# Shaping a minibinder for a ThiS family protein

The target is a ThiS family protein from Chloroflexota.

Target sequence: MKVTVELTGAARAHAGVKTLSLDLPDTATYRDIVRELAKHFPQLVGWLIAPDGESFLSSNMLVINGDLATPVMVLDENPADGEHLILMSVITGG

Starting binder: SEAEERAFLEEFLSLARSVLKNADKEQAEKLLKLLDELVENYPEVISVEGYKEVLDAVERKRAQ

Predicted structure:
Amino acid sequence: MKVTVELTGAARAHAGVKTLSLDLPDTATYRDIVRELAKHFPQLVGWLIAPDGESFLSSNMLVINGDLATPVMVLDENPADGEHLILMSVITGG
Amino acid sequence: SEAEERAFLEEFLSLARSVLKNADKEQAEKLLKLLDELVENYPEVISVEGYKEVLDAVERKRAQ
């Protein structure tokens, strides 16, 4: 499956990209997306991604296909092919 | 920079407004907490165009 992750503000500046396209197994979960982001952008761990690298921080706006998500509630669920995630930190890190 | 900070605040408010179109009460409560955090980190957001509109919309969704 393919998932698009859009990074905003300071996350975009730190990552060097606005969007990241991930190609994941059809059995992947949102937690697998977090792990991939932590691998690609270790500099996001601790503010966009929880310190353990296994979840999104709840103090960030996580939007899945236009709907505000609660990360703790969705982490072990499976994304759909073509999902679009927007990750926006409450702070810019600046 | 102030310009980058202003652009970020406007982007945040725009995304919040978009999310509110289909938000339920629980999602509105979550968004209010995020807005409060935003104000704590960037107090001047209360003067940014669109902030009050977003806050009022969030409060309406919370009240049902």

All structures and shifts in binding described here are computed, and none has been checked by experiment.

## The target's tail and strands

The first mutant changes the binder's Phe8 to His and Lys30 to Tyr, a predicted improvement in binding over the starting design. Phe8 only packs against the target, whereas His8 also hydrogen-bonds to the backbone of Ser89 and Val90 in the target's tail. Tyr30 keeps lysine's bond to the target's Ser58 backbone, adds the Asn60 backbone, and reaches Thr70 and Pro71. Either change could be responsible. Both carry forward into the parent, the best design so far, on which each new mutant is built.

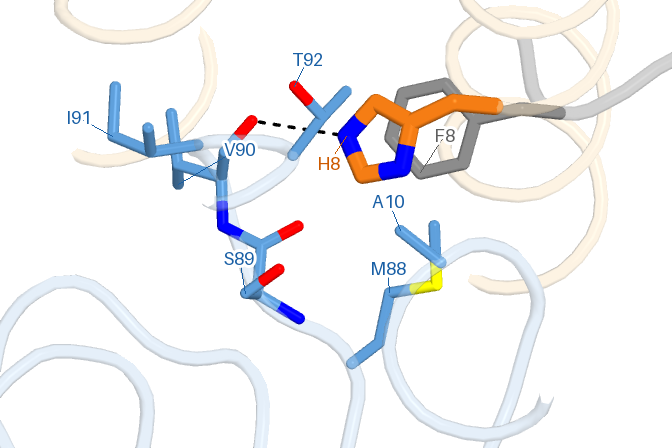
Phe8 to His, with the old side chain gray, the new one orange, and target residues including Met88, Ser89 and Val90 blue. Throughout, dashed lines are the polar contacts of just the one model drawn; some don't hold up in repeat predictions, and the text doesn't count them.

Predicted binding after Leu15 to Met and Leu31 to Gly is weaker. Met15 meets the same strand residues as leucine, the target's Met61, Val63, Ile86 and Met88, while Gly31 loses a faint contact with Met61. Glycine may also loosen the binder's second helix.

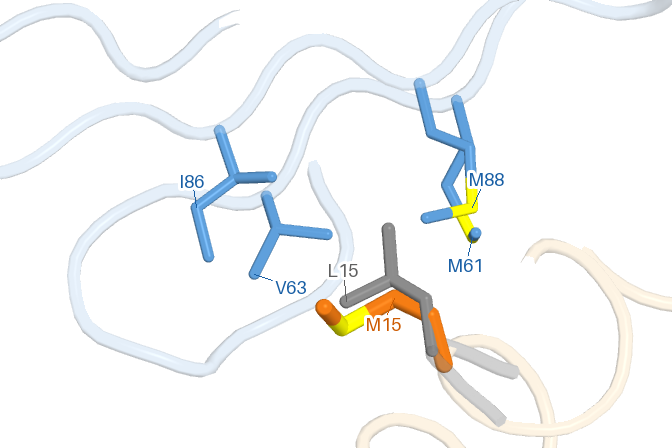
Leu15 to Met beside target Met61, Val63, Ile86 and Met88.

When Val19 to Met and Leu34 to Lys are introduced, the modelled complex is weaker. Met19 adds the target's Gly66 to valine's contacts with Val63 and Leu68. Lys34 trades packing against target Ser59, Asn60 and Met61 for a hydrogen bond to the Ser58 backbone, possibly a poor exchange on this greasy surface.

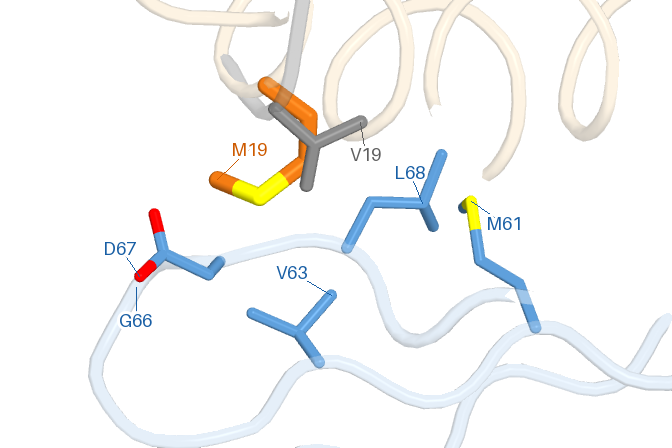
Val19 to Met near target Val63, Gly66 and Leu68.

Modelling Leu15 to Phe with Asn41 to Asp destabilizes the complex. The larger ring finds no new partners on the target's strands, and Asp41 loses a light touch on target Ile91. The binder's His8 also loses its backbone bonds to the tail, so the cost may be partly indirect.

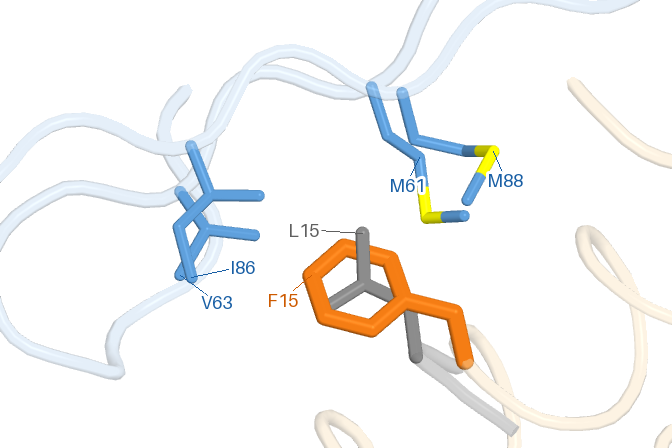
Leu15 to Phe among target Met61, Val63, Ile86 and Met88.

## Around the target's Met61 and Leu68

According to the prediction, Phe12 to Trp, Gln27 to Leu and Glu37 to Gln make the binder far worse at holding the target. The mutant has no reliable bound position to inspect. In the parent, Phe12 lies against target Met61, Met88 and Val90, and Glu37 against Val90. Gln27 hydrogen-bonds to the target's Leu68 backbone, which a leucine side chain cannot do.

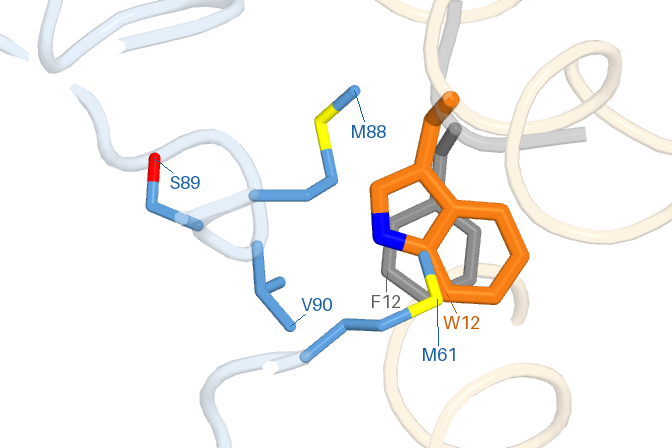
Phe12 to Trp with target Met61, Met88, Ser89 and Val90.

Combining Phe12 to Trp, Tyr30 to Phe and Glu37 to Gln gives a gain in predicted affinity, and this becomes the parent. Trp12 covers target Met61 and Met88 but leaves Val90, which Gln37 now only grazes. Phe30 gives up tyrosine's backbone bonds while staying on target Leu68 and Thr70. The benefit may lie nearby: the binder's Leu31 settles onto target Met61 and Leu68, and His8 bonds to the target's Ala10 backbone. Since the previous mutant also has Trp12 and Gln37, suspicion there falls on Leu27.

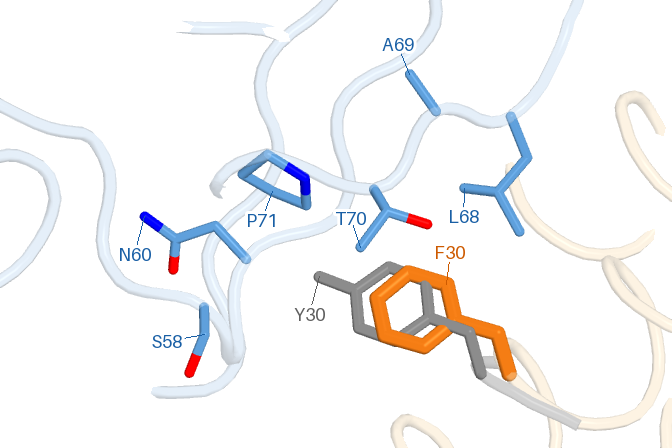
Tyr30 to Phe near target Ser58, Asn60, Leu68 and Thr70.

For predicted binding, Glu5 to Leu, His8 to Thr and Gln27 to Trp are a large step backward from the parent. No dependable arrangement of the complex emerges. Glu5 only brushes target Thr92, so the likelier losses are the bonds that His8 and Gln27 make to the target's backbone.

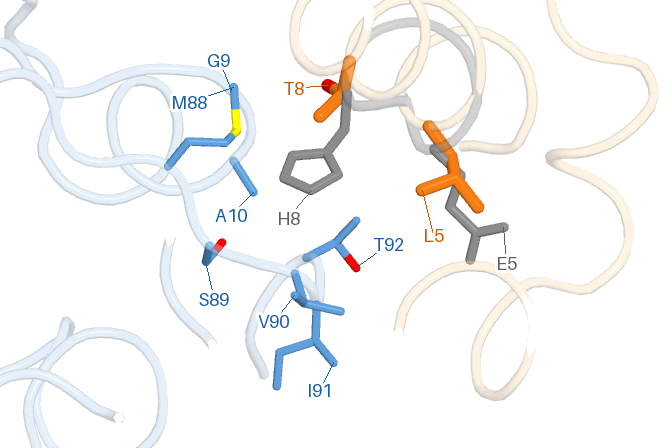
His8 to Thr and Glu5 to Leu, laid onto the parent's pose, near target Ala10, Ser89, Val90 and Thr92.

Binding after Leu15 to Ser and Phe30 to Glu is expected to be far weaker, and the binder cannot be placed with confidence. Serine is probably too small and polar to replace leucine on the target's hydrophobic strands, while glutamate brings a charge where a ring covered target Leu68 and Thr70.

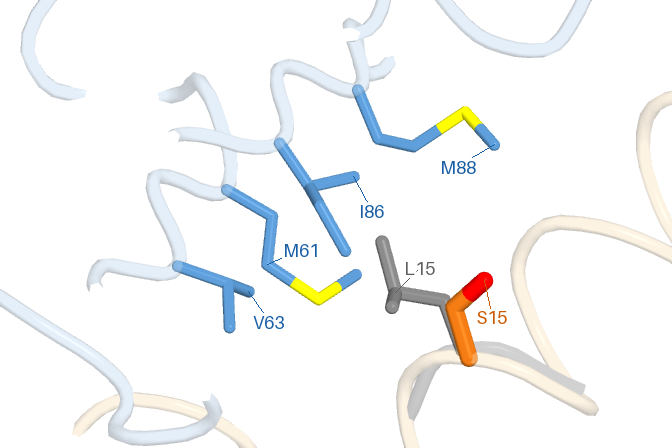
Leu15 to Ser, laid onto the parent's pose, with target Met61, Val63, Ile86 and Met88.

## The binder's first helix and its neighbours

With His8 to Phe, Trp12 to Phe and Tyr42 to His, the computed complex is far weaker. Phe8 touches target Gly9 and Met88, but its ring cannot reproduce histidine's hydrogen bonds. Phe12 regains target Val90. In the binder's loop, His42 bonds to the Val90 backbone, giving up tyrosine's bonds to target Thr92. The polar grip on the tail appears to suffer.

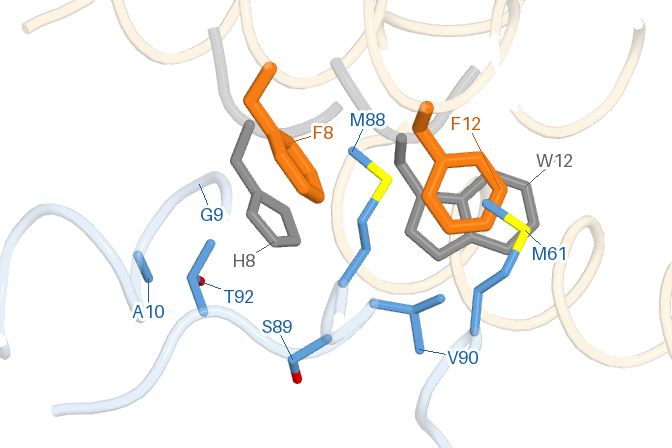
His8 to Phe and Trp12 to Phe beside target Gly9, Met61, Met88 and Val90.

When His8 to Trp, Phe30 to Gln and Leu38 to Ile are modelled, the complex is destabilized. Trp8 spreads along the target's tail but makes none of histidine's backbone bonds. Gln30 hydrogen-bonds to target Thr70 and the Ala69 backbone, and Ile38 stays on target Val90. Broader packing and new bonds elsewhere do not seem to repay what is lost.

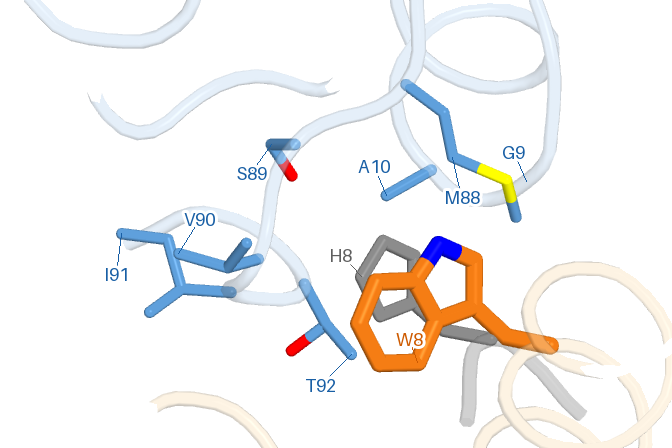
His8 to Trp with target Gly9, Ala10 and Met88 through Thr92.

The mutant with Trp12 to Asn, Leu15 to Glu and Phe30 to Tyr shows a large loss in predicted affinity. Its placement on the target is uncertain. Tyr30 sits comfortably in an earlier parent, so the more plausible problem is putting polar side chains where Trp12 and Leu15 covered the target's Met61 and Met88.

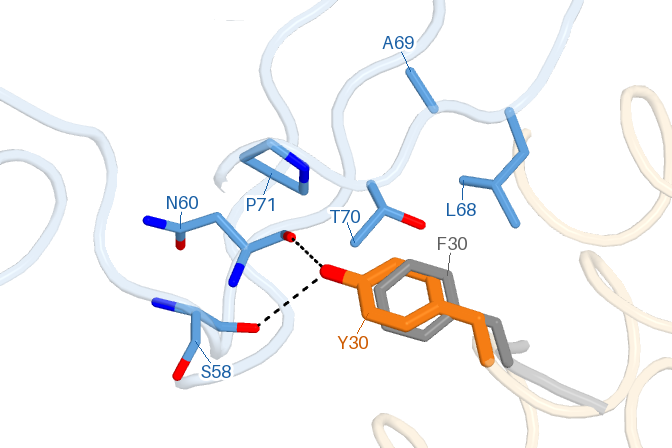
Phe30 to Tyr with target Ser58, Asn60, Leu68 and Thr70.

The prediction says Glu4 to Ala makes the binder better at holding the target, and the change is kept. Neither residue makes a lasting contact with the target, and although the binder's Gln37 now rests against target Val90, the contacts offer little explanation. Alanine's preference for helices may steady the first helix.

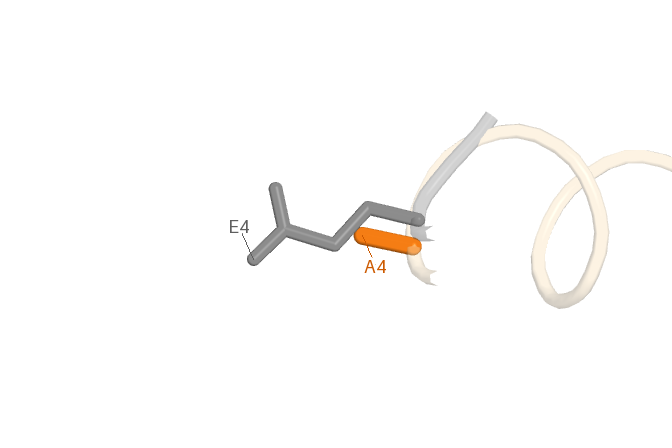
Glu4 to Ala, with no target residue close enough to be drawn.

## The target's loops and tail

In terms of predicted binding, Phe30 to Tyr, Glu59 to Lys and Arg62 to Ala improve on the parent, and all three carry forward. Tyrosine's hydroxyl restores the bonds to the target's Ser58 and Asn60 backbone while its ring stays against Leu68, Thr70 and Pro71. Binder positions 59 and 62, in the fourth helix, have no stable target contact before or after, though an indirect contribution remains possible.

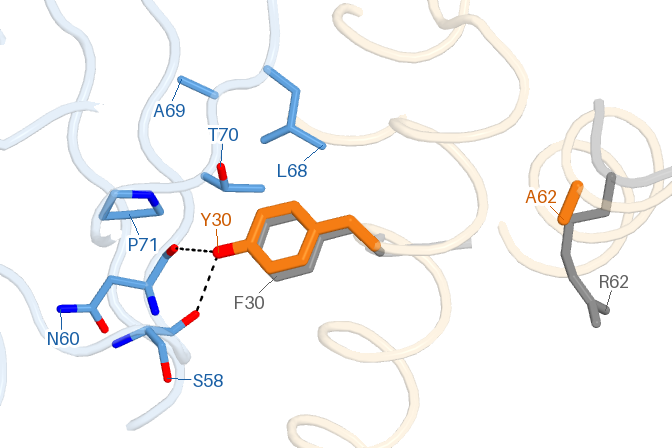
Phe30 to Tyr and Arg62 to Ala, with target Ser58, Asn60, Leu68, Thr70 and Pro71.

Computed binding after His8 to Phe and Gln37 to Glu is much weaker. Phe8 packs widely along the tail, and Glu37 turns a light touch on target Ser59 into a hydrogen bond. However, histidine's bonds to the backbone of target Ala10, Ser89 and Val90 disappear, again suggesting that a ring alone is not enough.

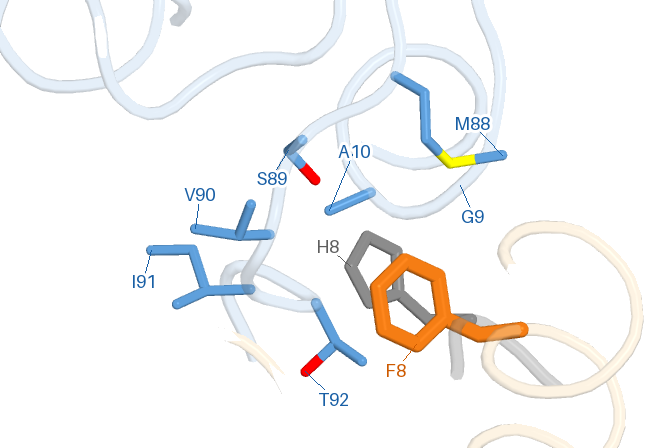
His8 to Phe beside target Gly9, Ala10 and Met88 through Thr92.

Introducing His8 to Glu and Val45 to Ile leaves the predicted complex far weaker. Glu8 touches target Gly9, Ala10 and Ile91 without hydrogen bonding. Unlike histidine, a charged glutamate cannot donate a hydrogen bond, which may matter here. Position 45, in the binder's third helix, has no steady hold on the target either way.

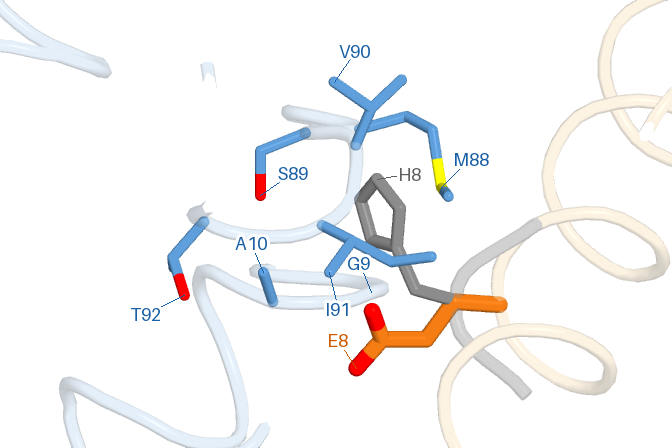
His8 to Glu near target Gly9, Ala10, Ser89, Val90 and Ile91.

In the model, Tyr30 to Phe, Leu34 to Lys and Leu38 to Gly strongly destabilize the complex. Phe30 loses tyrosine's backbone bonds, Lys34 bonds to the backbone of target Ser58 and Ser59, and Gly38 abandons target Val90. An earlier parent tolerates Phe30, so removing the leucines from the second helix is the likelier cause.

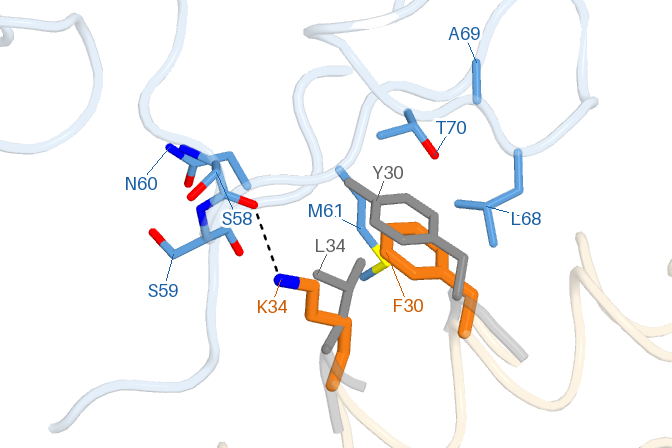
Tyr30 to Phe and Leu34 to Lys beside target Ser58, Ser59, Met61 and Leu68.

Together, Tyr30 to Pro, Leu31 to Ile and Leu34 to Phe bring a large loss in computed affinity, with no trustworthy bound structure. In the parent, these positions cover the target around Met61 and Leu68. Proline removes tyrosine's aromatic ring and hydroxyl and may distort the helix, while the other replacements may fit poorly.

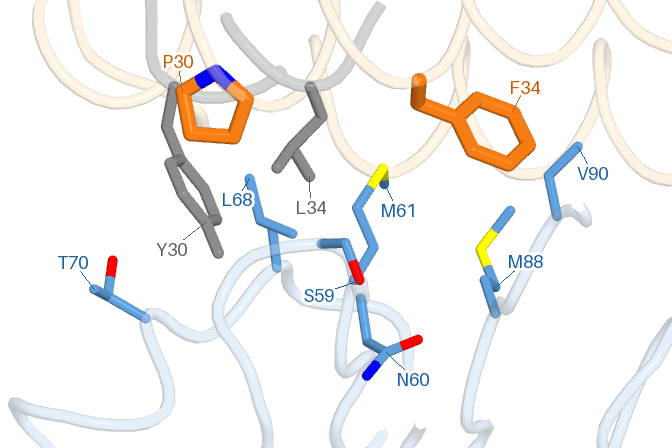
Tyr30 to Pro and Leu34 to Phe with target Ser59, Asn60, Met61 and Leu68.

His8 to Tyr, Trp12 to Phe and Tyr42 to His are predicted to make the binder far worse at holding the target. Tyr8 keeps a backbone bond to target Ser89 but loses those to Ala10 and Val90. Phe12 adds packing against Val90, and His42 again swaps the bonds to target Thr92 for the Val90 backbone. A weakened hold on the tail is a plausible explanation.

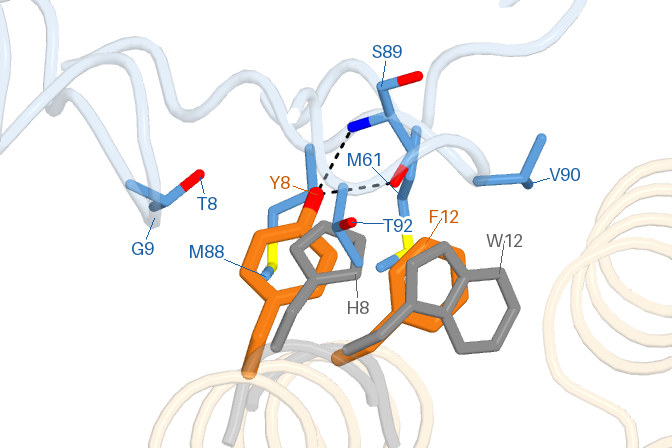
His8 to Tyr and Trp12 to Phe near target Gly9, Met61, Met88, Ser89 and Val90.

## The whole interface

The best design is the mutant that introduces Phe30 to Tyr, Glu59 to Lys and Arg62 to Ala. It also inherits Ala4, His8, Trp12 and Gln37, and its predicted binding is far better than the starting design's.

Final sequence: SEAAERAHLEEWLSLARSVLKNADKEQAEYLLKLLDQLVENYPEVISVEGYKEVLDAVKRKAAQ

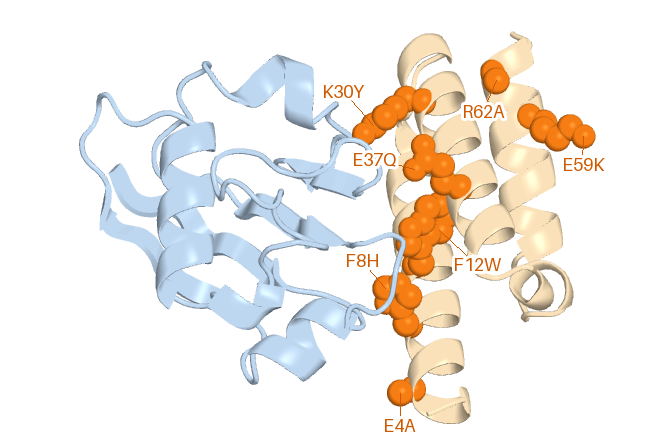
The final complex, with the target pale blue, the binder pale orange and side chains that differ from the start as orange spheres.

The predictions favor a hydrophobic centre. The binder's Trp12, Leu15, Val19, Leu31 and Leu34 cover the target's Met61, Val63, Leu68, Ile86 and Met88, while Leu38 rests on target Val90.

Around that centre, they favor side chains that hydrogen-bond to the target's loop backbone: His8 to Ala10, Ser89 and Val90, Gln27 to Leu68, and Tyr42 to Thr92. Binder position 30 suits an aromatic ring, with tyrosine adding bonds to target Ser58 and Asn60. The binder's Glu11, never changed, bonds to the target's Gly9 backbone and forms a salt bridge with Arg12.

The predictions disfavor polar or charged residues in the centre, glycine or proline in the second helix, and replacing His8, Gln27 or Tyr42. These lessons are inferred from changes made in groups, but His8 is the most consistent case: every mutant that replaces it is predicted to bind worse, even when the new side chain touches more of the target.